Scientist: How does a small protein grip a site that mixes a strand's backbone hydrogen-bonding groups, greasy side chains and charges of both signs? The target is a putative thioesterase from Corynebacterium.

Target sequence: MSESTESRLGNGPIHITKIPVRWGDFDRFGHINNASYIEIAQEARAVFAMEEFVERGHAMPAAYVRSMKIDYVSSIMPDTAEVIVETQVIHIGRTSFTTVQQLKDRHGTIACIIECVQIVVDLVSGSPRPIAEHERKVLISVSTPDAALAAGEPAAEGTDDTTDIKE

Starting minibinder: MFFFFPPNTTVHIEFLDPWDPLRGSDPGRAPVLAKVTIRRKGKEREFYAYFFYDFFYSFFFEFFDDR

Here is the predicted structure of the unmutated complex.
């Protein structure tokens, strides 16, 4: 069984978008540059945030990337005009959340898998802050069942899904 | 100057200072220090790198011709 043919996403809802590939995204060998996968994934996370927060009348939460884990699985073919990015939340903590993203070509071949841990911050202080209830609900709406369940557990990990954040 | 990551390579980047991907490529921003771990074929390499607006390509390509 080849690992390049198996989805790394769990059950549950996902966000899907297509990110155009630019001329500068290809290296001299006709493959997408390794750094461009990260940029494409970032663009997809920005699309998700725009659609799920700003377009629904909410302020976009400020967040920093704490870490990324990137699995380079296979090359995207040079005839690809768009990369399909599937994004799912796999963990929701007190101030942090984790997304997994699969970057696919038009044939459904998984080229790159990116796990990203982000910390929600208060814009004024710059310090981490608890994820607000409406933000938590958005994250739950594109999450694995395990992440959604853990986000709703009272007192288990010290994080509750309320606007009055309890730690 | 660009090298291709071979298949079955895992890269973990831990930013030691906050990096805002929605704003973090701002040219006026100070570089962000990160710890980078690369795993391939059961071997692991670890190093520290600064991430500038456009330096990302340079650090990754130098380390990945290990087929």
């Amino acid at each position: 069984m080849s690992e390049s043919t198996e989805s790394r996403l769990g059950n549950g809802p996902i966000h899907i978008t297509k990110i155009p590939v630019r001329w500068g995204d290809f290296d001299r060998f006709g493959h997408i540059n390794n750094a461009s996968y990260i940029e494409i994934a970032q663009e997809a996370r920005a699309v998700f945030a725009m659609e799920e927060f700003v377009e629904r009348g909410h302020a976009m939460p400020a967040a920093y990337v704490r870490s990324m884990k990137i699995d380079y699985v296979s090359s995207i073919m040079p005839d690809t005009a768009e990369v399909i990015v599937e994004t799912q939340v796999i963990h929701i903590g007190r101030t942090s959340f984790t997304t997994v993203q699969q970057l696919k070509d038009r044939h459904g071949t998984i080229a790159c898998i990116i796990e990203c841990v982000q910390i929600v911050v208060d814009l004024v202080s710059g310090s981490p802050r608890p994820i607000a209830e409406h933000e938590r609900k958005v994250l739950i709406s594109v999450s694995t069942p395990d992440a959604a369940l853990a986000a709703g557990e009272p007192a288990a990990e010290g994080t509750d899904d309320t606007t009055d954040i309890k730690e | 100057m660009f090298f291709f990551f071979p298949p079955n390579t895992t890269v973990h980047i831990e930013f030691l200072d906050p990096w805002d991907p929605l704003r973090g490529s701002d040219p006026g921003r100070a570089p962000v220090l990160a710890k980078v771990t690369i795993r391939r074929k059961g071997k692991e390499r670890e190093f520290y790198a600064y991430f500038f607006y456009d330096f990302f390509y340079s650090f990754f390509f130098e380390f990945f011709d290990d087929r």

Colleague: Every verdict here comes from a predicted structure, with nothing measured at the bench. The binder's first strand pairs with the target strand spanning Arg66 to Tyr72. Each candidate is compared with the parent sequence, the best design so far. Residues are the binder's unless assigned to the target.

Scientist: What do p.Glu14Asp and p.Phe61Leu do?

Colleague: The modelled interface holds steady. Either acid at strand position 14 only grazes target Arg66 and Ser67, and loop position 61 has no lasting contact. The parent sequence stays.

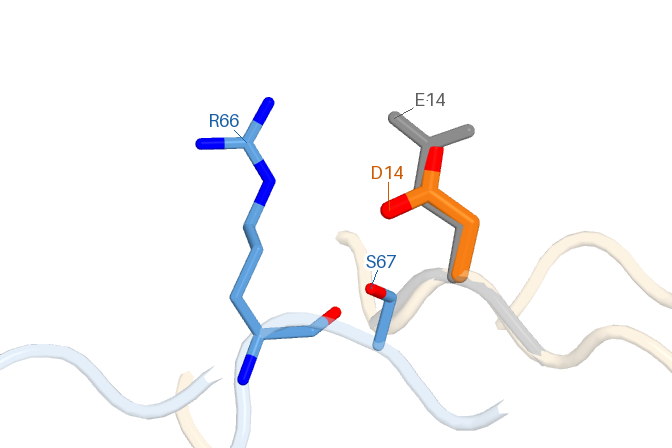
p.Glu14Asp near target Arg66 and Ser67, with the old side chain gray, the new one orange and target residues blue. Only one of the repeated predictions is pictured each time, with dashes for its possible hydrogen bonds; the description keeps to bonds found in a majority of the models.

Scientist: And p.Phe5Leu with p.Thr10Val?

Colleague: The modelled interface is about the same, so neither is kept. In its loop, Leu5 still rests against target Asn34 and Tyr72, without the backbone hydrogen bond to the former. On the strand, Val10 preserves the packing but lacks threonine's hydroxyl for bonding to target Asp71. Both bonds seem dispensable here.

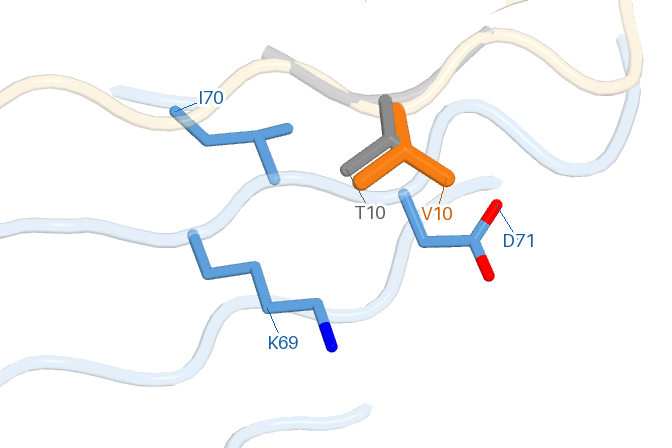
p.Thr10Val beside target Lys69, Ile70 and Asp71.

Scientist: What about p.Phe2Leu, p.Pro7Phe, p.Ile13Lys and p.Phe15Ala?

Colleague: The modelled interface deteriorates, and the candidate is dropped. No reliable placement emerges. In the parent sequence, strand residue Ile13 lies against target Ile70, and Phe15 against target Val65, Arg66 and Met68. Losing that nonpolar cover could explain it, though the two loop swaps may contribute.

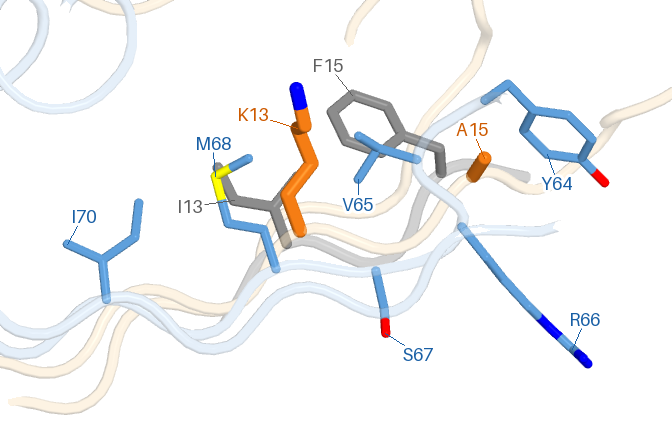
p.Phe15Ala and p.Ile13Lys along target Tyr64 to Met68 and Ile70.

Scientist: How do p.Asn8Tyr and p.Phe56Leu fare?

Colleague: They leave the modelled interface level and are set aside. Tyr8 retains the backbone pairing with target Tyr72. The binder shifts, and loop residue Leu56 only brushes target Ala35, where phenylalanine covers target Ala35 and Ile38.

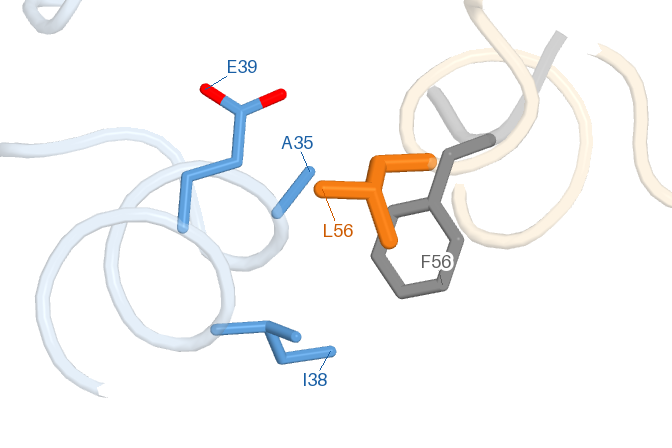
p.Phe56Leu near target Ala35, Ile38 and Glu39.

Scientist: Suppose we take p.Pro21Arg and p.Arg23Glu.

Colleague: No real change in the modelled interface, so the parent sequence stands. This loop trades contacts as the binder moves: Glu23 gains a salt bridge to target Arg45 and a backbone bond to target Ala63, while position 21 leaves target Gln42 and Val65. Gains and losses may cancel.

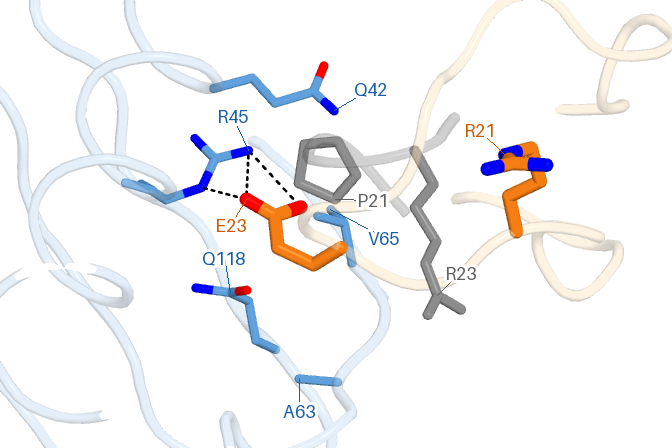
p.Arg23Glu and p.Pro21Arg, old binder overlaid on the new pose, with target Gln42, Arg45 and Ala63.

Scientist: What comes of p.Phe4Asp, p.Asn8Gly, p.Tyr57Gly and p.Phe61Ser?

Colleague: The modelled interface improves, and all four are carried forward. The contacts don't say why. Loop residue Asp4 gives up packing on target His31 and approaches the like-charged target Asp27. Strand residue Gly57 loses tyrosine's contacts with target Asn33 and Ala35, Gly8 keeps its pairing, and Ser61 stays clear. Shedding bulk may let the binder resettle.

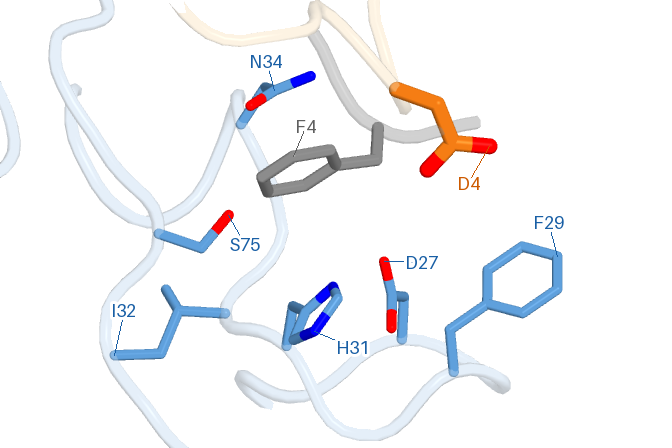
p.Phe4Asp near target Asp27, His31 and Asn34.

Scientist: And p.Arg23Ile with p.Phe55Ser?

Colleague: The modelled interface neither gains nor loses, so both are left behind. Position 23 makes no stable contact either way. Ser55 abandons phenylalanine's contacts with target Ile38, Gln42 and Met68, but the binder shifts and loop residues 20 to 22 gain packing, perhaps compensating.

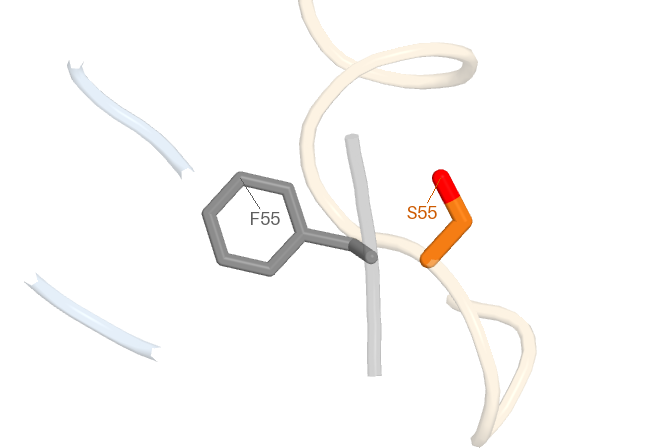
p.Phe55Ser, old binder overlaid on the new pose, with no target residue close enough to draw.

Scientist: What follows from p.Pro7Leu and p.Ile38Thr?

Colleague: This candidate improves the modelled interface and becomes the parent sequence. Loop position 7 moves its packing from target Val73 to target Ser74, while position 38, on the second strand, stays off the interface. In the adjusted pose, Thr10 regains packing on target Asp71 and Asp4 escapes target Asp27, which plausibly relieves repulsion.

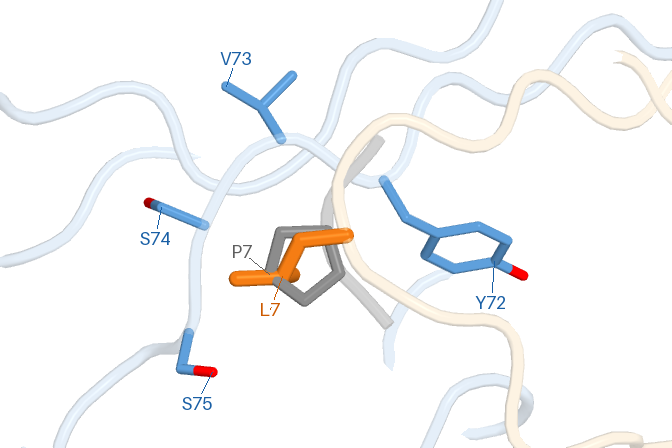
p.Pro7Leu beside target Tyr72 to Ser75.

Scientist: How about p.Thr9Trp and p.Phe59Met?

Colleague: The modelled interface deteriorates sharply, and both are discarded. Trp9 still pairs with target Tyr72. On the fourth strand, Phe59 nestles against target Ala49, Met60 and Phe97, whereas Met59 merely skims target Ala63 and Tyr64 in a shifted pose. Either that loss or tryptophan's bulk could be responsible.

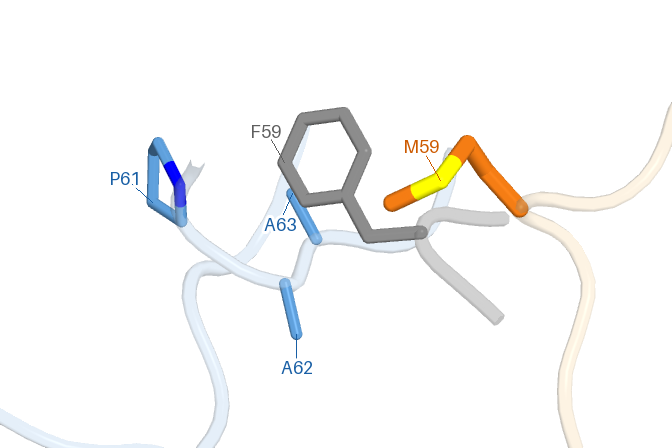
p.Phe59Met, old binder overlaid on the new pose, with target Pro61, Ala62 and Ala63.

Scientist: And p.Pro6Val with p.Glu14Lys?

Colleague: Here the modelled interface deteriorates, so the parent sequence stays. Loop position 6 remains marginal, Lys14 packs against target Ser67, and Phe55 loses target Ile38 as the binder moves. A positive charge near target Arg66, or a loop loosened without proline, might be the cost.

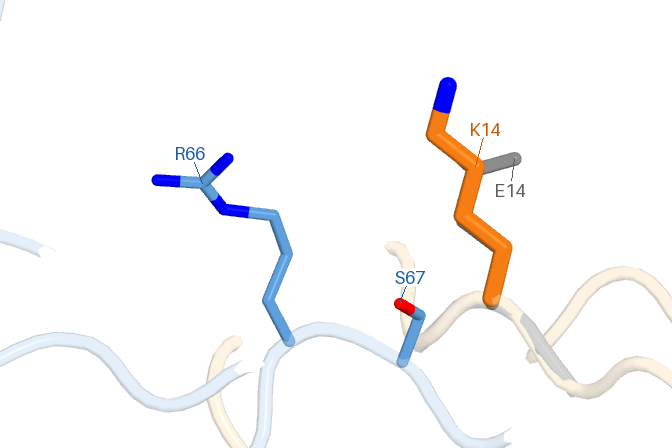
p.Glu14Lys near target Arg66 and Ser67.

Scientist: What do p.Phe59Leu and p.Glu62Gln give?

Colleague: An essentially unchanged modelled interface, and neither is adopted. Leu59 exchanges the ring's packing for a backbone hydrogen bond to target Gln42, so an aromatic seems unnecessary there. Loop position 62 goes from faint contact to nothing steady.

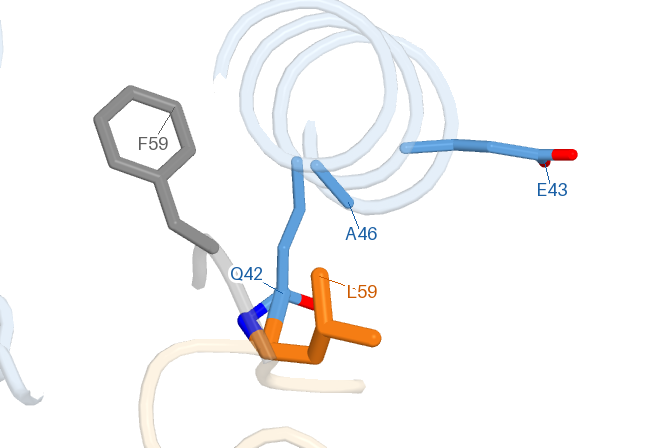
p.Phe59Leu, old binder overlaid on the new pose, with target Gln42, Glu43 and Ala46.

Scientist: What about p.Ser58Glu with p.Phe59Ile?

Colleague: With these the modelled interface improves, giving a new parent sequence. The binder repositions. Ser58's bond to the target Ala63 backbone gives way to Glu58 packing on target Gln42, forming a salt bridge with target Arg45 and hydrogen-bonding to target Gln118. Ile59 bonds through its backbone to target Gln42 and covers target Val65 and Met68. Charge pairing beside nonpolar packing probably helps, though neither swap is isolated.

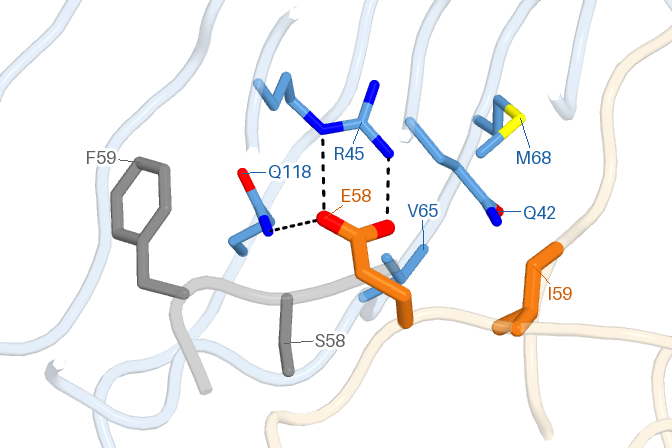
p.Phe59Ile and p.Ser58Glu, old binder overlaid on the new pose, with target Gln42, Arg45, Val65, Met68 and Gln118.

Scientist: And p.Arg29Met with p.Glu58Asn?

Colleague: The modelled interface deteriorates, and we keep the parent sequence. Loop position 29 has no settled contact either way. Shorter, neutral Asn58 still meets target Gln42 but loses target Arg45 and Gln118, which suggests the carboxylate matters.

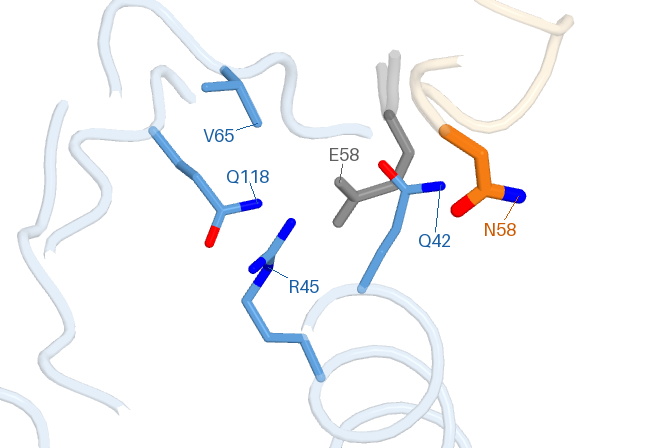
p.Glu58Asn near target Gln42, Arg45 and Gln118.

Scientist: How does p.Val11Asn with p.Phe56Tyr turn out?

Colleague: This pair is dropped, as the modelled interface deteriorates. Tyr56 reproduces phenylalanine's contacts, now with target Met60, Ala62 and Ala63. Strand residue Asn11 keeps its backbone pairing but stops packing on target Ile70. A polar amide against that hydrocarbon is the likelier culprit.

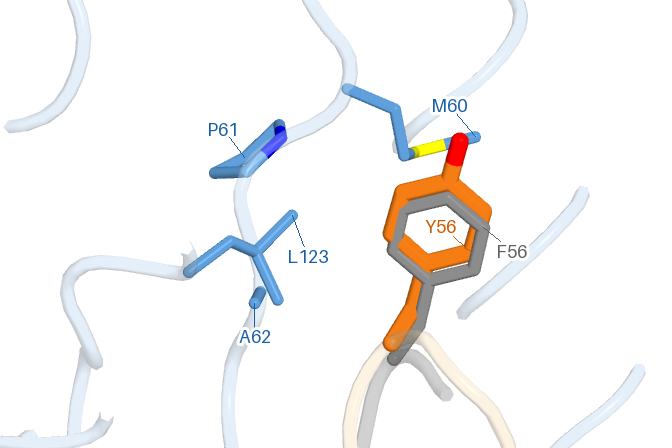
p.Phe56Tyr beside target Met60, Pro61, Ala62 and Leu123.

Scientist: Consider p.Phe15Arg and p.Tyr53Met.

Colleague: They make the modelled interface deteriorate and are not retained. Arg15 trades packing on target Val65 for target Tyr64, and brings positive charge beside target Arg66. On the third strand, Met53 loses tyrosine's packing on target Tyr64 and Val65 and its hydrogen bond to the latter's backbone. Backbone pairing at Phe56 and Gly57 also goes. Either ring could matter.

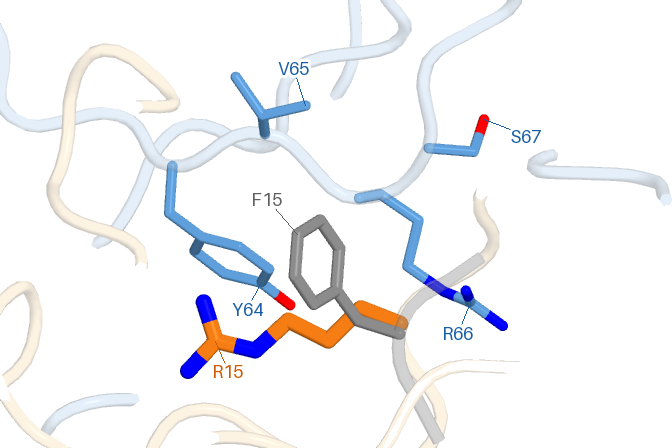
p.Phe15Arg along target Tyr64 to Ser67.

Scientist: What happens with p.Phe3Trp and p.Asp4Asn?

Colleague: The modelled interface improves, and both join the parent sequence. Loop residue Trp3 keeps phenylalanine's packing on target Ala35 and Ile38, adds target Asn34, and hydrogen-bonds to target Tyr72. Indole offers a broader ring and an NH donor, which may explain the gain. Asn4 hardly touches the target, though removing its charge could also help.

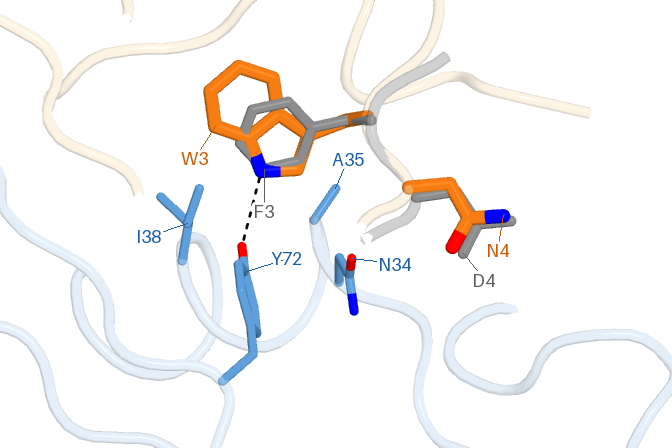
p.Phe3Trp and p.Asp4Asn near target Asn34, Ala35, Ile38 and Tyr72.

Scientist: And p.Phe5Gln with p.Glu14Ala?

Colleague: The modelled interface deteriorates markedly, so the parent sequence stays. Gln5 loses phenylalanine's contacts with target Asn34 and Tyr72, and Trp3's hydrogen bond vanishes as the binder shifts. Ala14 remains peripheral. Since leucine is tolerated earlier, position 5 probably needs hydrophobic bulk, though losing Glu14's charge may contribute.

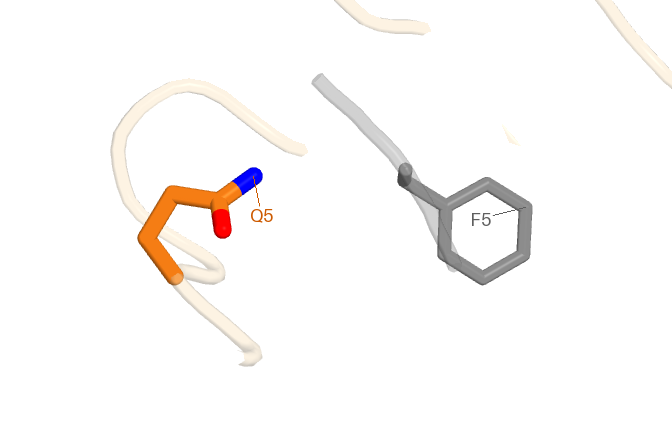
p.Phe5Gln, old binder overlaid on the new pose, with no target residue close enough to draw.

Scientist: What about p.Pro6Ala and p.Glu58Arg?

Colleague: The modelled interface deteriorates, and neither is kept. Ala6, like proline, only skims target Tyr72. Arg58 still packs on target Gln42 but loses the links to target Arg45 and Gln118. As with asparagine, the missing acid is a plausible cause, though both candidates replacing Pro6 also fare worse.

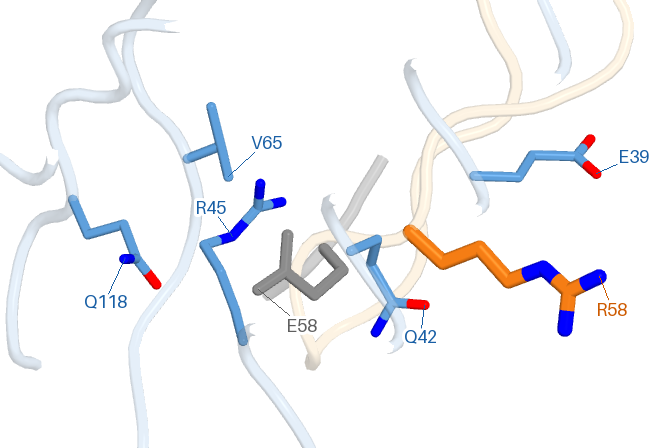
p.Glu58Arg near target Gln42, Arg45 and Gln118.

Scientist: Which design comes out best?

Colleague: The candidate that adds p.Phe3Trp and p.Asp4Asn. It also carries Leu7, Gly8, Thr38, Gly57, Glu58, Ile59 and Ser61. Its modelled interface is confidently predicted and improves greatly on the start.

Final sequence: MFWNFPLGTTVHIEFLDPWDPLRGSDPGRAPVLAKVTTRRKGKEREFYAYFFYDFFGEIFSEFFDDR

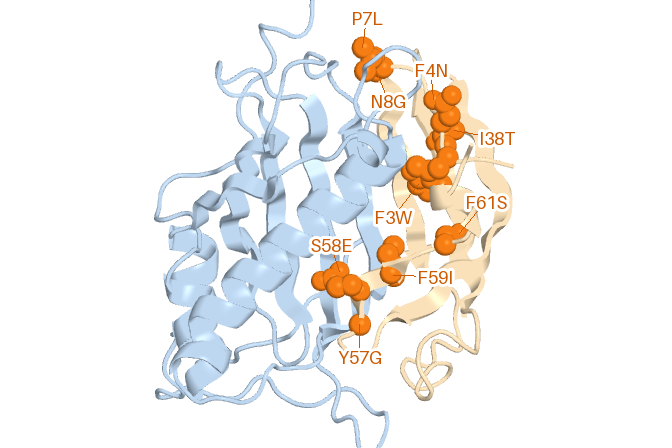
The whole final complex, target pale blue and binder pale orange, with side chains that differ from the start as orange spheres.

Scientist: So what does this target want from a binder?

Colleague: The predictions favor backbone pairing along target Arg66 to Tyr72, with nonpolar side chains at 11, 13 and 15 covering target Ile70, Met68 and Val65. They favor tryptophan at 3 and a hydrophobe at 5 around target Asn34 and Tyr72. Near target Val65, Tyr53 and Ile59 pack while the backbones of Phe56 and Gly57 pair with the target, and glutamate at 58 meets target Arg45 and Gln118.

Because the swaps come in groups, these preferences are inferences. The predictions argue against polar or charged residues at 5, 11, 13 and 15, against removing the acid at 58, and more tentatively against replacing Pro6 or putting tryptophan at 9.